# Designing a minibinder against a Burkholderia porin

The target is a porin from Burkholderia, or possibly one domain of it.

Target sequence: GVSTQGYQNYPGFTNAIYGDYLNAARAQKVFGVGASYQVLPIVKLLVVFTNTNFQQGSAGHDATFQNYEISTIVTPTPALTLSAGYTYTTGRDHATGGVPKYKQFNLSAEYALSKRTTVYVMGAYQKAAGDAAVAQIAGFNPSSNQKQAVGRAGIRHVF

Starting binder sequence: SRFFFFFFFPPPLYIYAFVYEGDSPEAIRRADQVRRDFVEALRRDPDDPDFDAILAYFRARARPPPR

Predicted complex (target, then binder):
Amino acid sequence: GVSTQGYQNYPGFTNAIYGDYLNAARAQKVFGVGASYQVLPIVKLLVVFTNTNFQQGSAGHDATFQNYEISTIVTPTPALTLSAGYTYTTGRDHATGGVPKYKQFNLSAEYALSKRTTVYVMGAYQKAAGDAAVAQIAGFNPSSNQKQAVGRAGIRHVF
Amino acid sequence: SRFFFFFFFPPPLYIYAFVYEGDSPEAIRRADQVRRDFVEALRRDPDDPDFDAILAYFRARARPPPR
């Protein structure tokens, strides 16, 4: 069969605001901390904080972003995994002095067809705020406005 | 150069941290993948058969300084 890498993340848990900053960066530094807690046998809570610095080539100025993420993972059966998450992003564009902000909700459902094959669906909704003019979810083109909703379905297979 | 750290506590609580720096086009693109992989590690059950593979992957990326 054809394989899809089993360690690859689903787009629903990554934020998308880094597009132009990532593409223009000469260097990127990230630190993060996260915790998981098994609240109930089928319910796990996750929190993640990341701080990202982008160093831009020509000006030498940074753009800095903090992400605050909370999510839950629910496994109603051994084969079914449901996820919901929320990410708040606030940044600073040192070139303009702007403070872009983004709020993103993610949902996903994952079903194991076998030990090696999983099908999934996921969706995300992002609203830009503060000095952010447009929404952009990771892996997608910028929206025409401050709101963006996306969806994806796929199959993951591990050999 | 990059550094990647994992901290584990007894169940039901696990705490993880990482630091990563990319300063080439390839390393910069990979930094976002490292963050995504970190989130995937948080999703995994430590008793999951694939968890040891995830740990090995991250430990390989958290290289000690040269002797």
């Amino acid at each position: 069969g054809v394989s899809t890498q089993g360690y690859q993340n689903y787009p629903g848990f990554t934020n998308a605001i880094y597009g132009d900053y990532l593409n223009a960066a000469r260097a990127q530094k990230v630190f993060g901390v996260g915790a998981s807690y098994q609240v109930l046998p089928i319910v796990k809570l996750l929190v993640v904080f990341t701080n990202t610095n982008f160093q831009q080539g020509s000006a030498g100025h940074d753009a800095t972003f903090q992400n605050y993420e909370i999510s839950t993972i629910v496994t109603p059966t051994p084969a079914l995994t449901l996820s919901a998450g929320y990410t708040y992003t606030t940044g600073r564009d040192h070139a303009t002095g702007g403070v872009p902000k983004y709020k993103q909700f993610n949902l996903s459902a994952e079903y194991a067809l076998s030990k090696r094959t999983t099908v999934y669906v996921m969706g995300a909704y992002q609203k830009a705020a503060g000095d952010a003019a447009v929404a952009q979810i990771a892996g997608f083109n910028p929206s025409s406005n401050q709101k963006q909703a996306v969806g994806r379905a796929g199959i993951r297979h591990v050999f | 150069s990059r550094f990647f750290f994992f901290f584990f506590f007894p169940p039901p609580l696990y705490i993880y941290a990482f630091v990563y720096e990319g300063d080439s086009p390839e390393a910069i693109r990979r930094a976002d993948q490292v963050r995504r992989d970190f989130v995937e590690a948080l999703r995994r059950d430590p008793d999951d058969p694939d968890f040891d593979a995830i740990l090995a992957y991250f430990r390989a990326r958290a290289r000690p300084p040269p002797r």

Every structure and outcome described here was computed, and none was measured.

## Trial 1: I28V

The starting design served as the template, the best design so far. In its first helix, Ile28 lay against target residues Ala25 to Gln28. Replacing it with valine left predicted binding about the same, and the template stayed. Valine kept a backbone hydrogen bond to target Gln28 and touched target Leu22 and Ala27, suggesting that a smaller β-branched side chain could serve here.

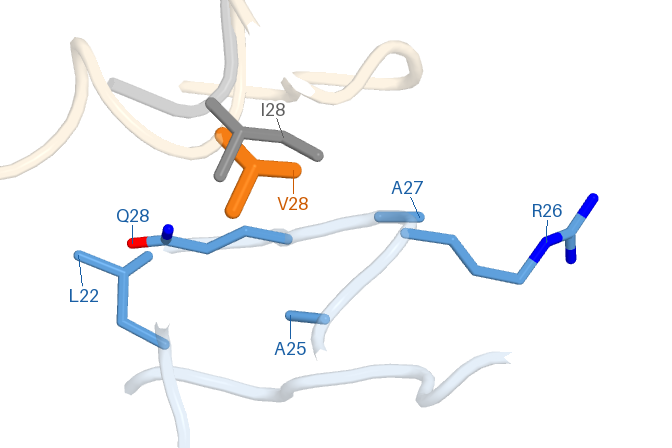
I28V beside target Leu22 and Ala25 to Gln28, with the old side chain gray, the new one orange and target residues blue. Only one of the repeated predictions is pictured each time, with dashes for its possible hydrogen bonds; the description keeps to bonds found in a majority of the models.

## Trial 2: Y14W, I15P

In the binder's second strand, Tyr14 paired with the backbone of target Ser36, while Ile15 grazed target Val33 to Ala35. Computed binding went down, and no reliable pose emerged. Proline lacks an amide hydrogen and may have distorted the strand, although tryptophan could have contributed.

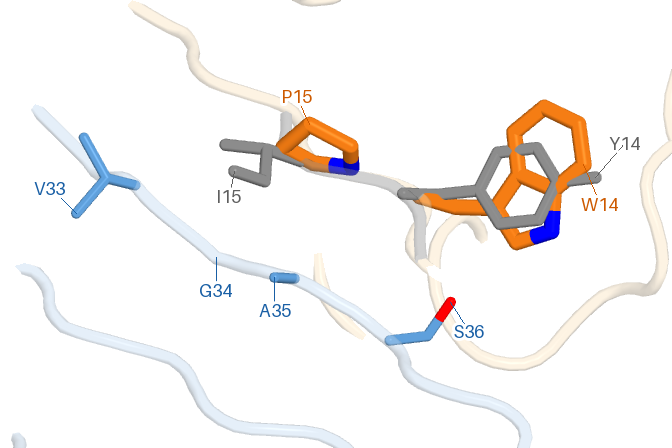
Y14W and I15P near target Val33 to Ser36.

## Trial 3: P12E, L13Q, Y16Q, R36N

Binder Pro12 and Leu13 rested on target Tyr37, Tyr16 paired with target Gly34, and the helical Arg36 touched target Thr14. Predicted binding was weaker. The variant could not be placed confidently, but polar side chains plausibly made poorer partners for the target's tyrosine ring.

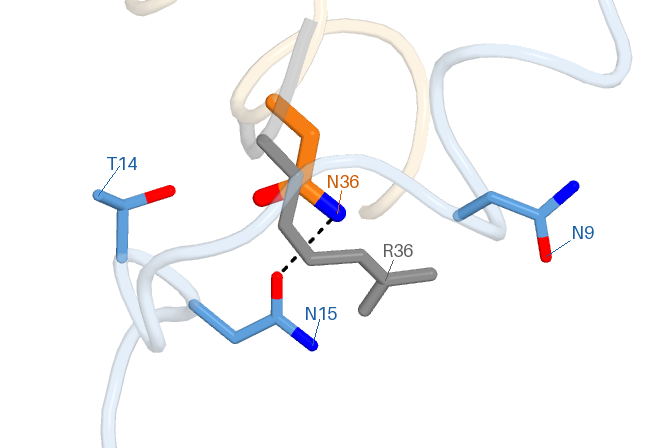
R36N near target Asn9, Thr14 and Asn15.

## Trial 4: F18E, R44Q

The binder's strand residue Phe18 covered target Val30, Gly32 and Thr50. Its loop residue Arg44 hydrogen-bonded to target Lys44 and sat near the like-charged target Arg156. The result was a large predicted loss, with no dependable pose. Putting a carboxylate on a mostly nonpolar patch probably outweighed any relief of charge repulsion.

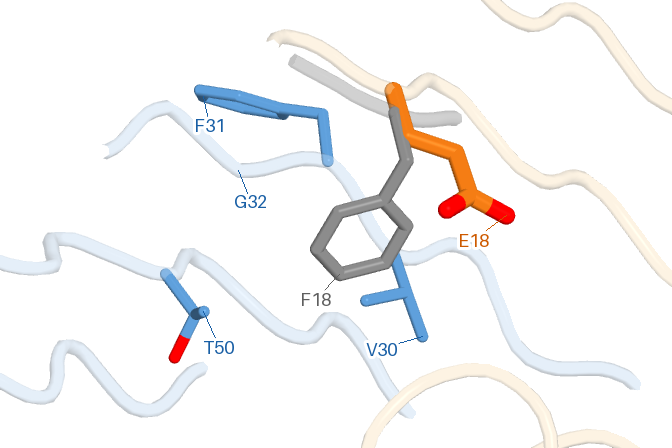
F18E near target Val30, Phe31, Gly32 and Thr50.

## Trial 5: I15Q, I28W, E40N, R44T

Binder Ile28 sat against target Ala25 to Gln28, and Arg44 bonded to target Lys44. Ile15 only brushed the target strand, as Glu40 did target Tyr7. Computed binding fell, and the pose was uncertain. Tryptophan may have been too bulky for the isoleucine's site, though its effect was not isolated.

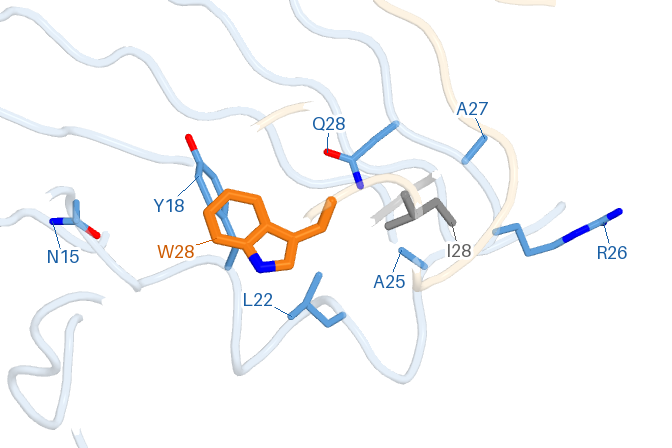
I28W near target Tyr18, Leu22 and Ala25 to Gln28.

## Trial 6: V19L

On the binder's pairing strand, Val19 made glancing contact with target Val30 and Phe31. Predicted binding hardly moved, so the replacement was not kept. Leucine reached target Phe31, and binder Arg35 gained a salt bridge to target Glu69, but these additions brought no clear benefit.

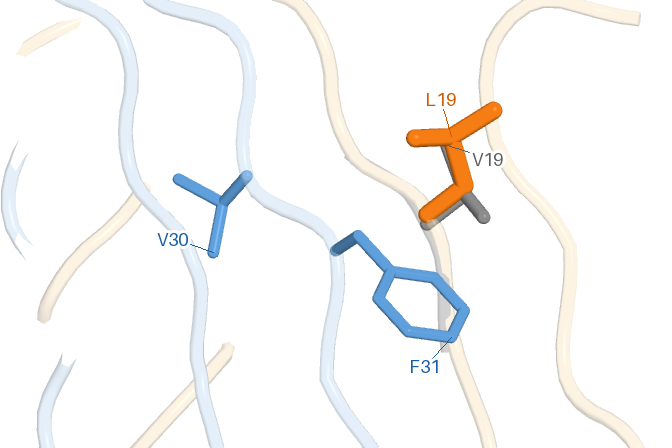
V19L beside target Val30 and Phe31.

## Trial 7: L13E, I15V, G22F, R35M

Along the binder strand, Leu13 touched target Tyr37, Ile15 made little contact, and Gly22 paired with target Gln28. In the helix, Arg35 lay on target Thr50. This set gave a predicted loss and no trustworthy pose. Possible causes included a charge beside the tyrosine ring and the loss of glycine's flexibility at the strand's end.

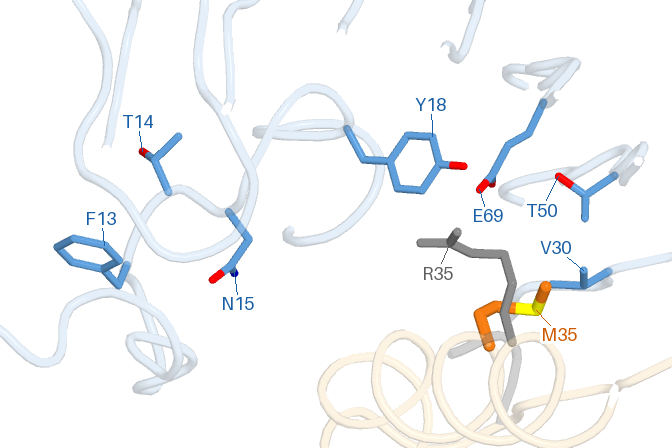
R35M near target Tyr18, Val30, Thr50 and Glu69.

## Trial 8: A41L, Y57R

Neither Ala41, in the binder's first helix, nor Tyr57, in its second, touched the target consistently. Predicted binding became much stronger, and this variant became the template. The new side chains made no lasting target contact either, and binder Arg35 left target Thr50, so the contacts did not explain the gain. The pair may have stabilized the binder's own fold.

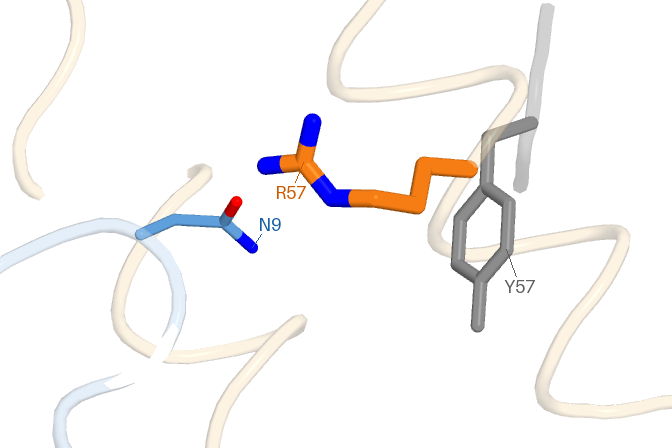
Y57R, with target Asn9 shown.

## Trial 9: A31G, D32E, L42V, F58M

In the binder's first helix, Ala31 grazed target Gln28 and Val30, Asp32 hydrogen-bonded to target Tyr18, and Leu42 touched target Gly34, Ala35 and Leu46. Phe58 had no steady partner on the target. Computed binding went up, and all four replacements entered the template.

The longer Glu32 hydrogen-bonded to target Asn15 and touched target Tyr18 and Leu22, while Val42 settled on target Gly34 and Val48. Binder Phe18 reached target Phe31, Ile28 reached target Phe54, and Arg35 bonded to target Tyr18. Smaller residues at 31 and 42 may have let the helix seat better, but no single replacement could be credited.

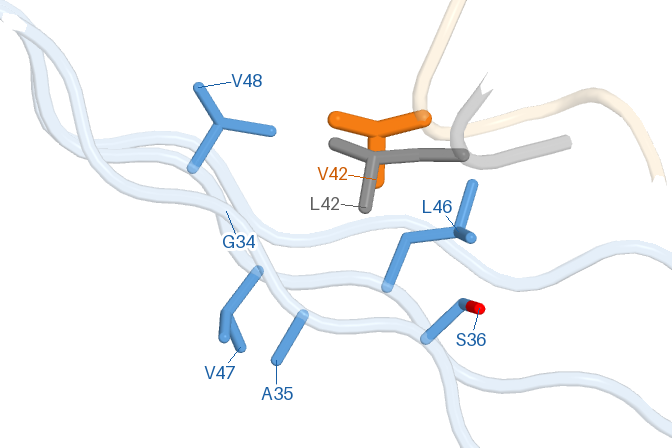
L42V among target Gly34, Ala35, Leu46 and Val48.

## Trial 10: Y16L, F18W, Y20F, I28L

Binder Tyr16, Phe18 and Tyr20 paired with target Gly34, Gly32 and Val30, and Ile28 nestled among target Leu22, Ala25 to Gln28, and Phe54. Predicted binding was far weaker. The strand pairing survived, but Trp18 missed target Phe31, and Leu28 lost target Leu22, Phe54 and the hydrogen bond to Gln28. Binder Arg35 also released target Tyr18. Shape seemed to matter beyond hydrophobicity alone.

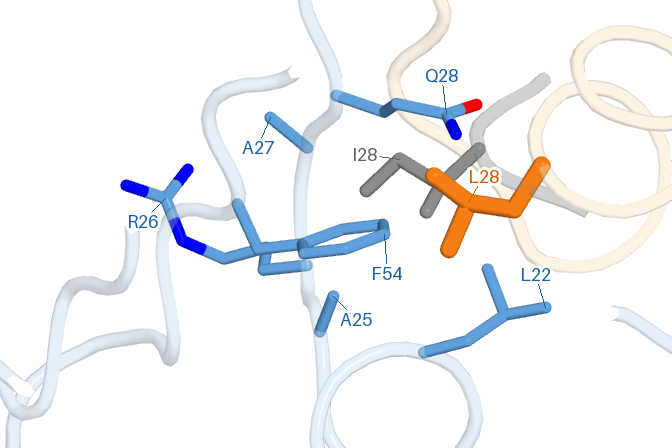
I28L near target Leu22, Ala25 to Gln28, and Phe54.

## Trial 11: V19M, I28F, G31S, R35H

Binder Val19 and Gly31 made only light contact, whereas Ile28 filled its site by target Phe54. Arg35 now hydrogen-bonded to target Tyr18 and formed a salt bridge with target Glu69. Computed binding dropped sharply. Ser31 gained a hydrogen bond to target Gln28, but Phe28 lost its own, along with the Phe54 contact. His35 kept only target Thr50, probably because it lacked arginine's reach and dependable charge.

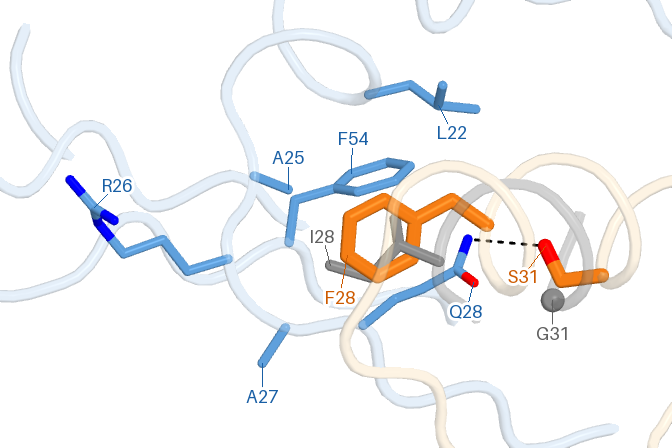
I28F and G31S near target Leu22, Ala25 to Gln28, and Phe54.

## Trial 12: A27P, I28A, G31L, E32D

Early in the binder's first helix, Ala27 and Gly31 skimmed target Gln28, Ile28 lay between target Leu22 and Phe54, and Glu32 bonded to target Asn15. A predicted loss followed. Ala28 retained only target Leu22, and Asp32 only target Tyr18. Leu31 took up contacts with target Ala25 and Gln28, suggesting a shifted helix that did not make up for the shortened side chains.

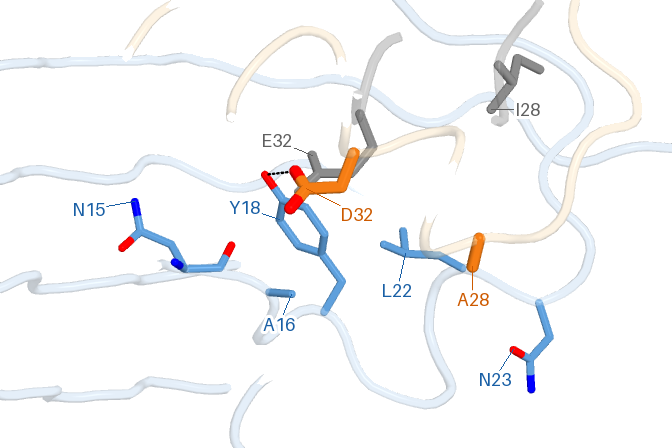
I28A and E32D near target Asn15, Tyr18 and Leu22, with the old binder laid onto the new pose.

## Trial 13: P12T, Y14H, E21I, G31E

Binder Pro12 touched target Tyr37 and paired with target Gln38, and Tyr14 paired with target Ser36. Glu21 and Gly31 both brushed target Gln28. Predicted binding weakened greatly. The backbone bonds held, and Ile21 and Glu31 added packing, but the binder lost its contacts with target Phe31 and Phe54. The larger residue at 31 may have nudged the helix aside.

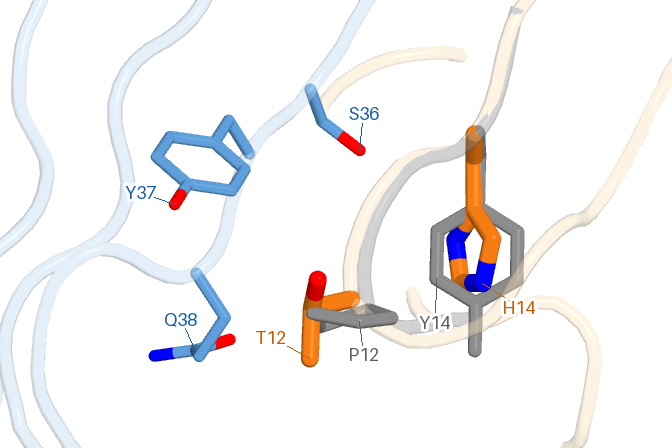
P12T and Y14H along target Ser36, Tyr37 and Gln38.

## Trial 14: L13N, R35Q

Binder Leu13 leaned on target Tyr37, while Arg35 engaged target Tyr18, Val30, Thr50 and Glu69. Computed binding declined. Gln35 kept only target Val30, and although Asn13 still touched target Tyr37, neighboring Pro12 came away from the target. Losing the salt bridge and loosening the strand's end could both have contributed.

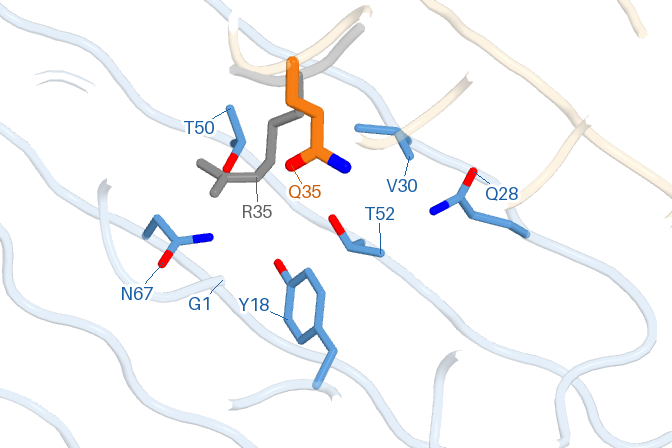
R35Q near target Tyr18, Val30 and Thr50.

## Trial 15: P10L

Pro10, in the binder's first strand, had no persistent target contact. With leucine there, predicted binding was stronger, and the variant became the template. Leucine made no steady contact either, so the interface offered no explanation. Removing a proline may have regularized the strand leading into the binding segment.

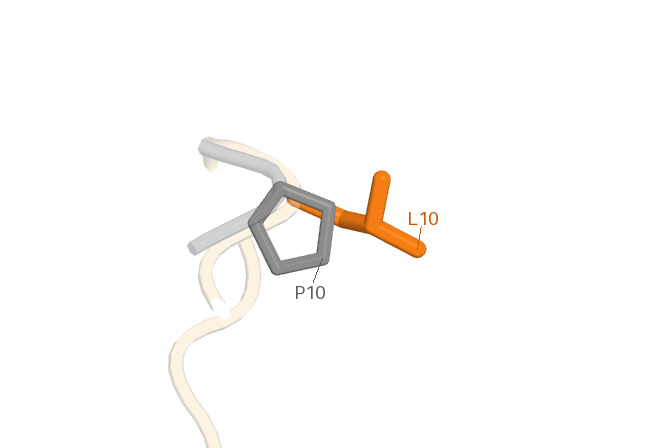
P10L, with no target residue close enough to be drawn.

## Trial 16: A17Q, A27P, R36I, R44K

All four binder residues touched the target only lightly: Ala17 at Gly32 and Val33, Ala27 at Gln28, Arg36 at Ala138, and Arg44 at Lys44. Computed binding fell steeply, and no convincing pose remained. Such light contacts did not account for this; proline and β-branched isoleucine may have unsettled the helix.

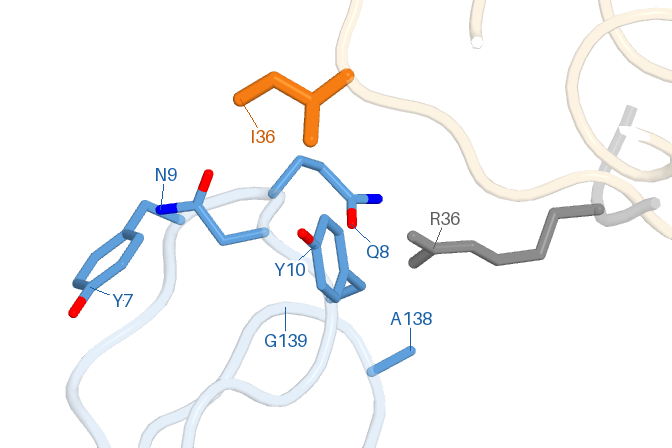
R36I near target Tyr7 to Tyr10 and Ala138, with the variant laid onto the earlier design's pose.

## Trial 17: P12S, Y16H, G22N, D23R

Binder Pro12, Tyr16 and Gly22 paired with target Gln38, Gly34 and Gln28, and the loop residue Asp23 grazed target Arg26 and Ala27. The predicted loss was large. Pairing persisted and Arg23 touched target Ala27, but Ser12 no longer packed against target Gln38. Binder Ile28 lost target Phe54 and its hydrogen bond, hinting that the altered turn had displaced the helix.

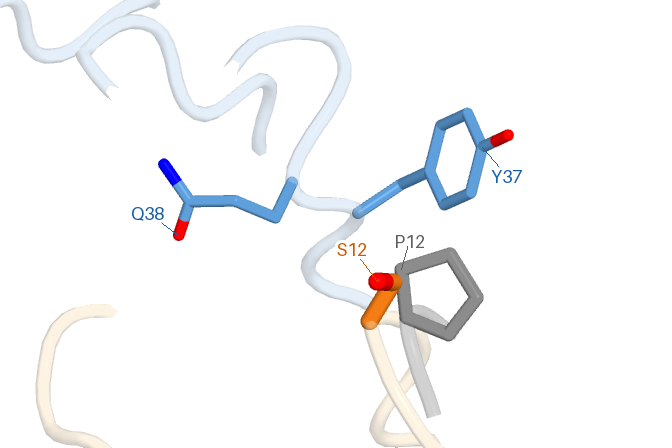
P12S beside target Tyr37 and Gln38.

## Trial 18: P12I, Y16T

Binder Pro12 lay against target Tyr37 and Gln38, and Tyr16 was backbone-bonded to target Gly34. Predicted binding was much weaker. Both new residues kept these contacts, and binder Ala17 even gained target Val33, leaving the loss unexplained. Proline's rigidity or tyrosine's ring may have supported the binder's shape.

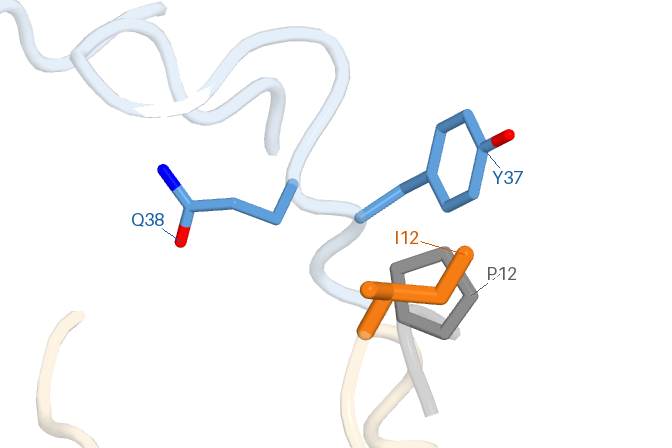
P12I beside target Tyr37 and Gln38.

## Trial 19: R29Y

In the binder's first helix, Arg29 just reached target Leu22. Computed binding was essentially unchanged, and the template stayed. Tyrosine found target Tyr7 and Pro11, but this loop contact apparently added little.

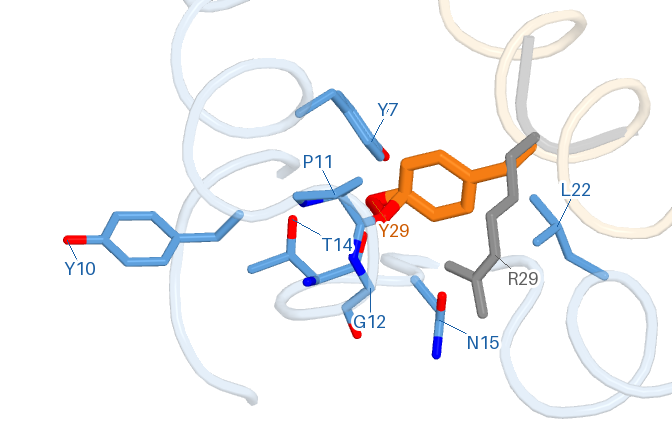
R29Y near target Tyr7, Pro11 and Leu22.

## The best design

The best design came from trial 15 and carried P10L, A31G, D32E, A41L, L42V, Y57R and F58M. Its interface was modelled with confidence, and its predicted binding was far stronger than the starting design's.

Final binder sequence: SRFFFFFFFLPPLYIYAFVYEGDSPEAIRRGEQVRRDFVELVRRDPDDPDFDAILARMRARARPPPR

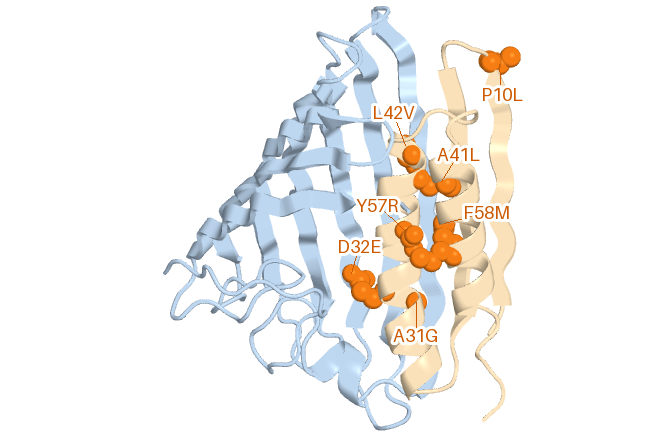
The final complex, with the target pale blue, the binder pale orange and side chains that differ from the start as orange spheres.

## What this target wants from a binder

The predictions favored a binder strand, positions 12 to 22, paired backbone to backbone with target Gln38, Ser36, Gly34, Gly32, Val30 and Gln28. Its preferred side chains were Pro12 and Leu13 against target Tyr37, tyrosine at 16, and Phe18 over target Val30 to Gly32.

On the binder helix, they favored a β-branched residue at 28 near target Leu22, a very small one at 31, and Arg35 reaching target Tyr18 and Glu69. Phe38 and Val42 supplied nonpolar cover for target Gly34 and Val48, and Asp45 in the following loop formed a salt bridge with target Lys44.

Designs fared worse in the predictions with a new proline at 15 or 27, a charge at 13 or 18, an aromatic ring or alanine at 28, or a shorter residue at 35. These changes all came in groups, so each lesson is tentative. Extra contacts at 19 and 29 made little difference, whereas replacements off the interface, at 10 and at 41 with 57, gave predicted gains, suggesting that the binder's own fold deserves as much attention as its contacts.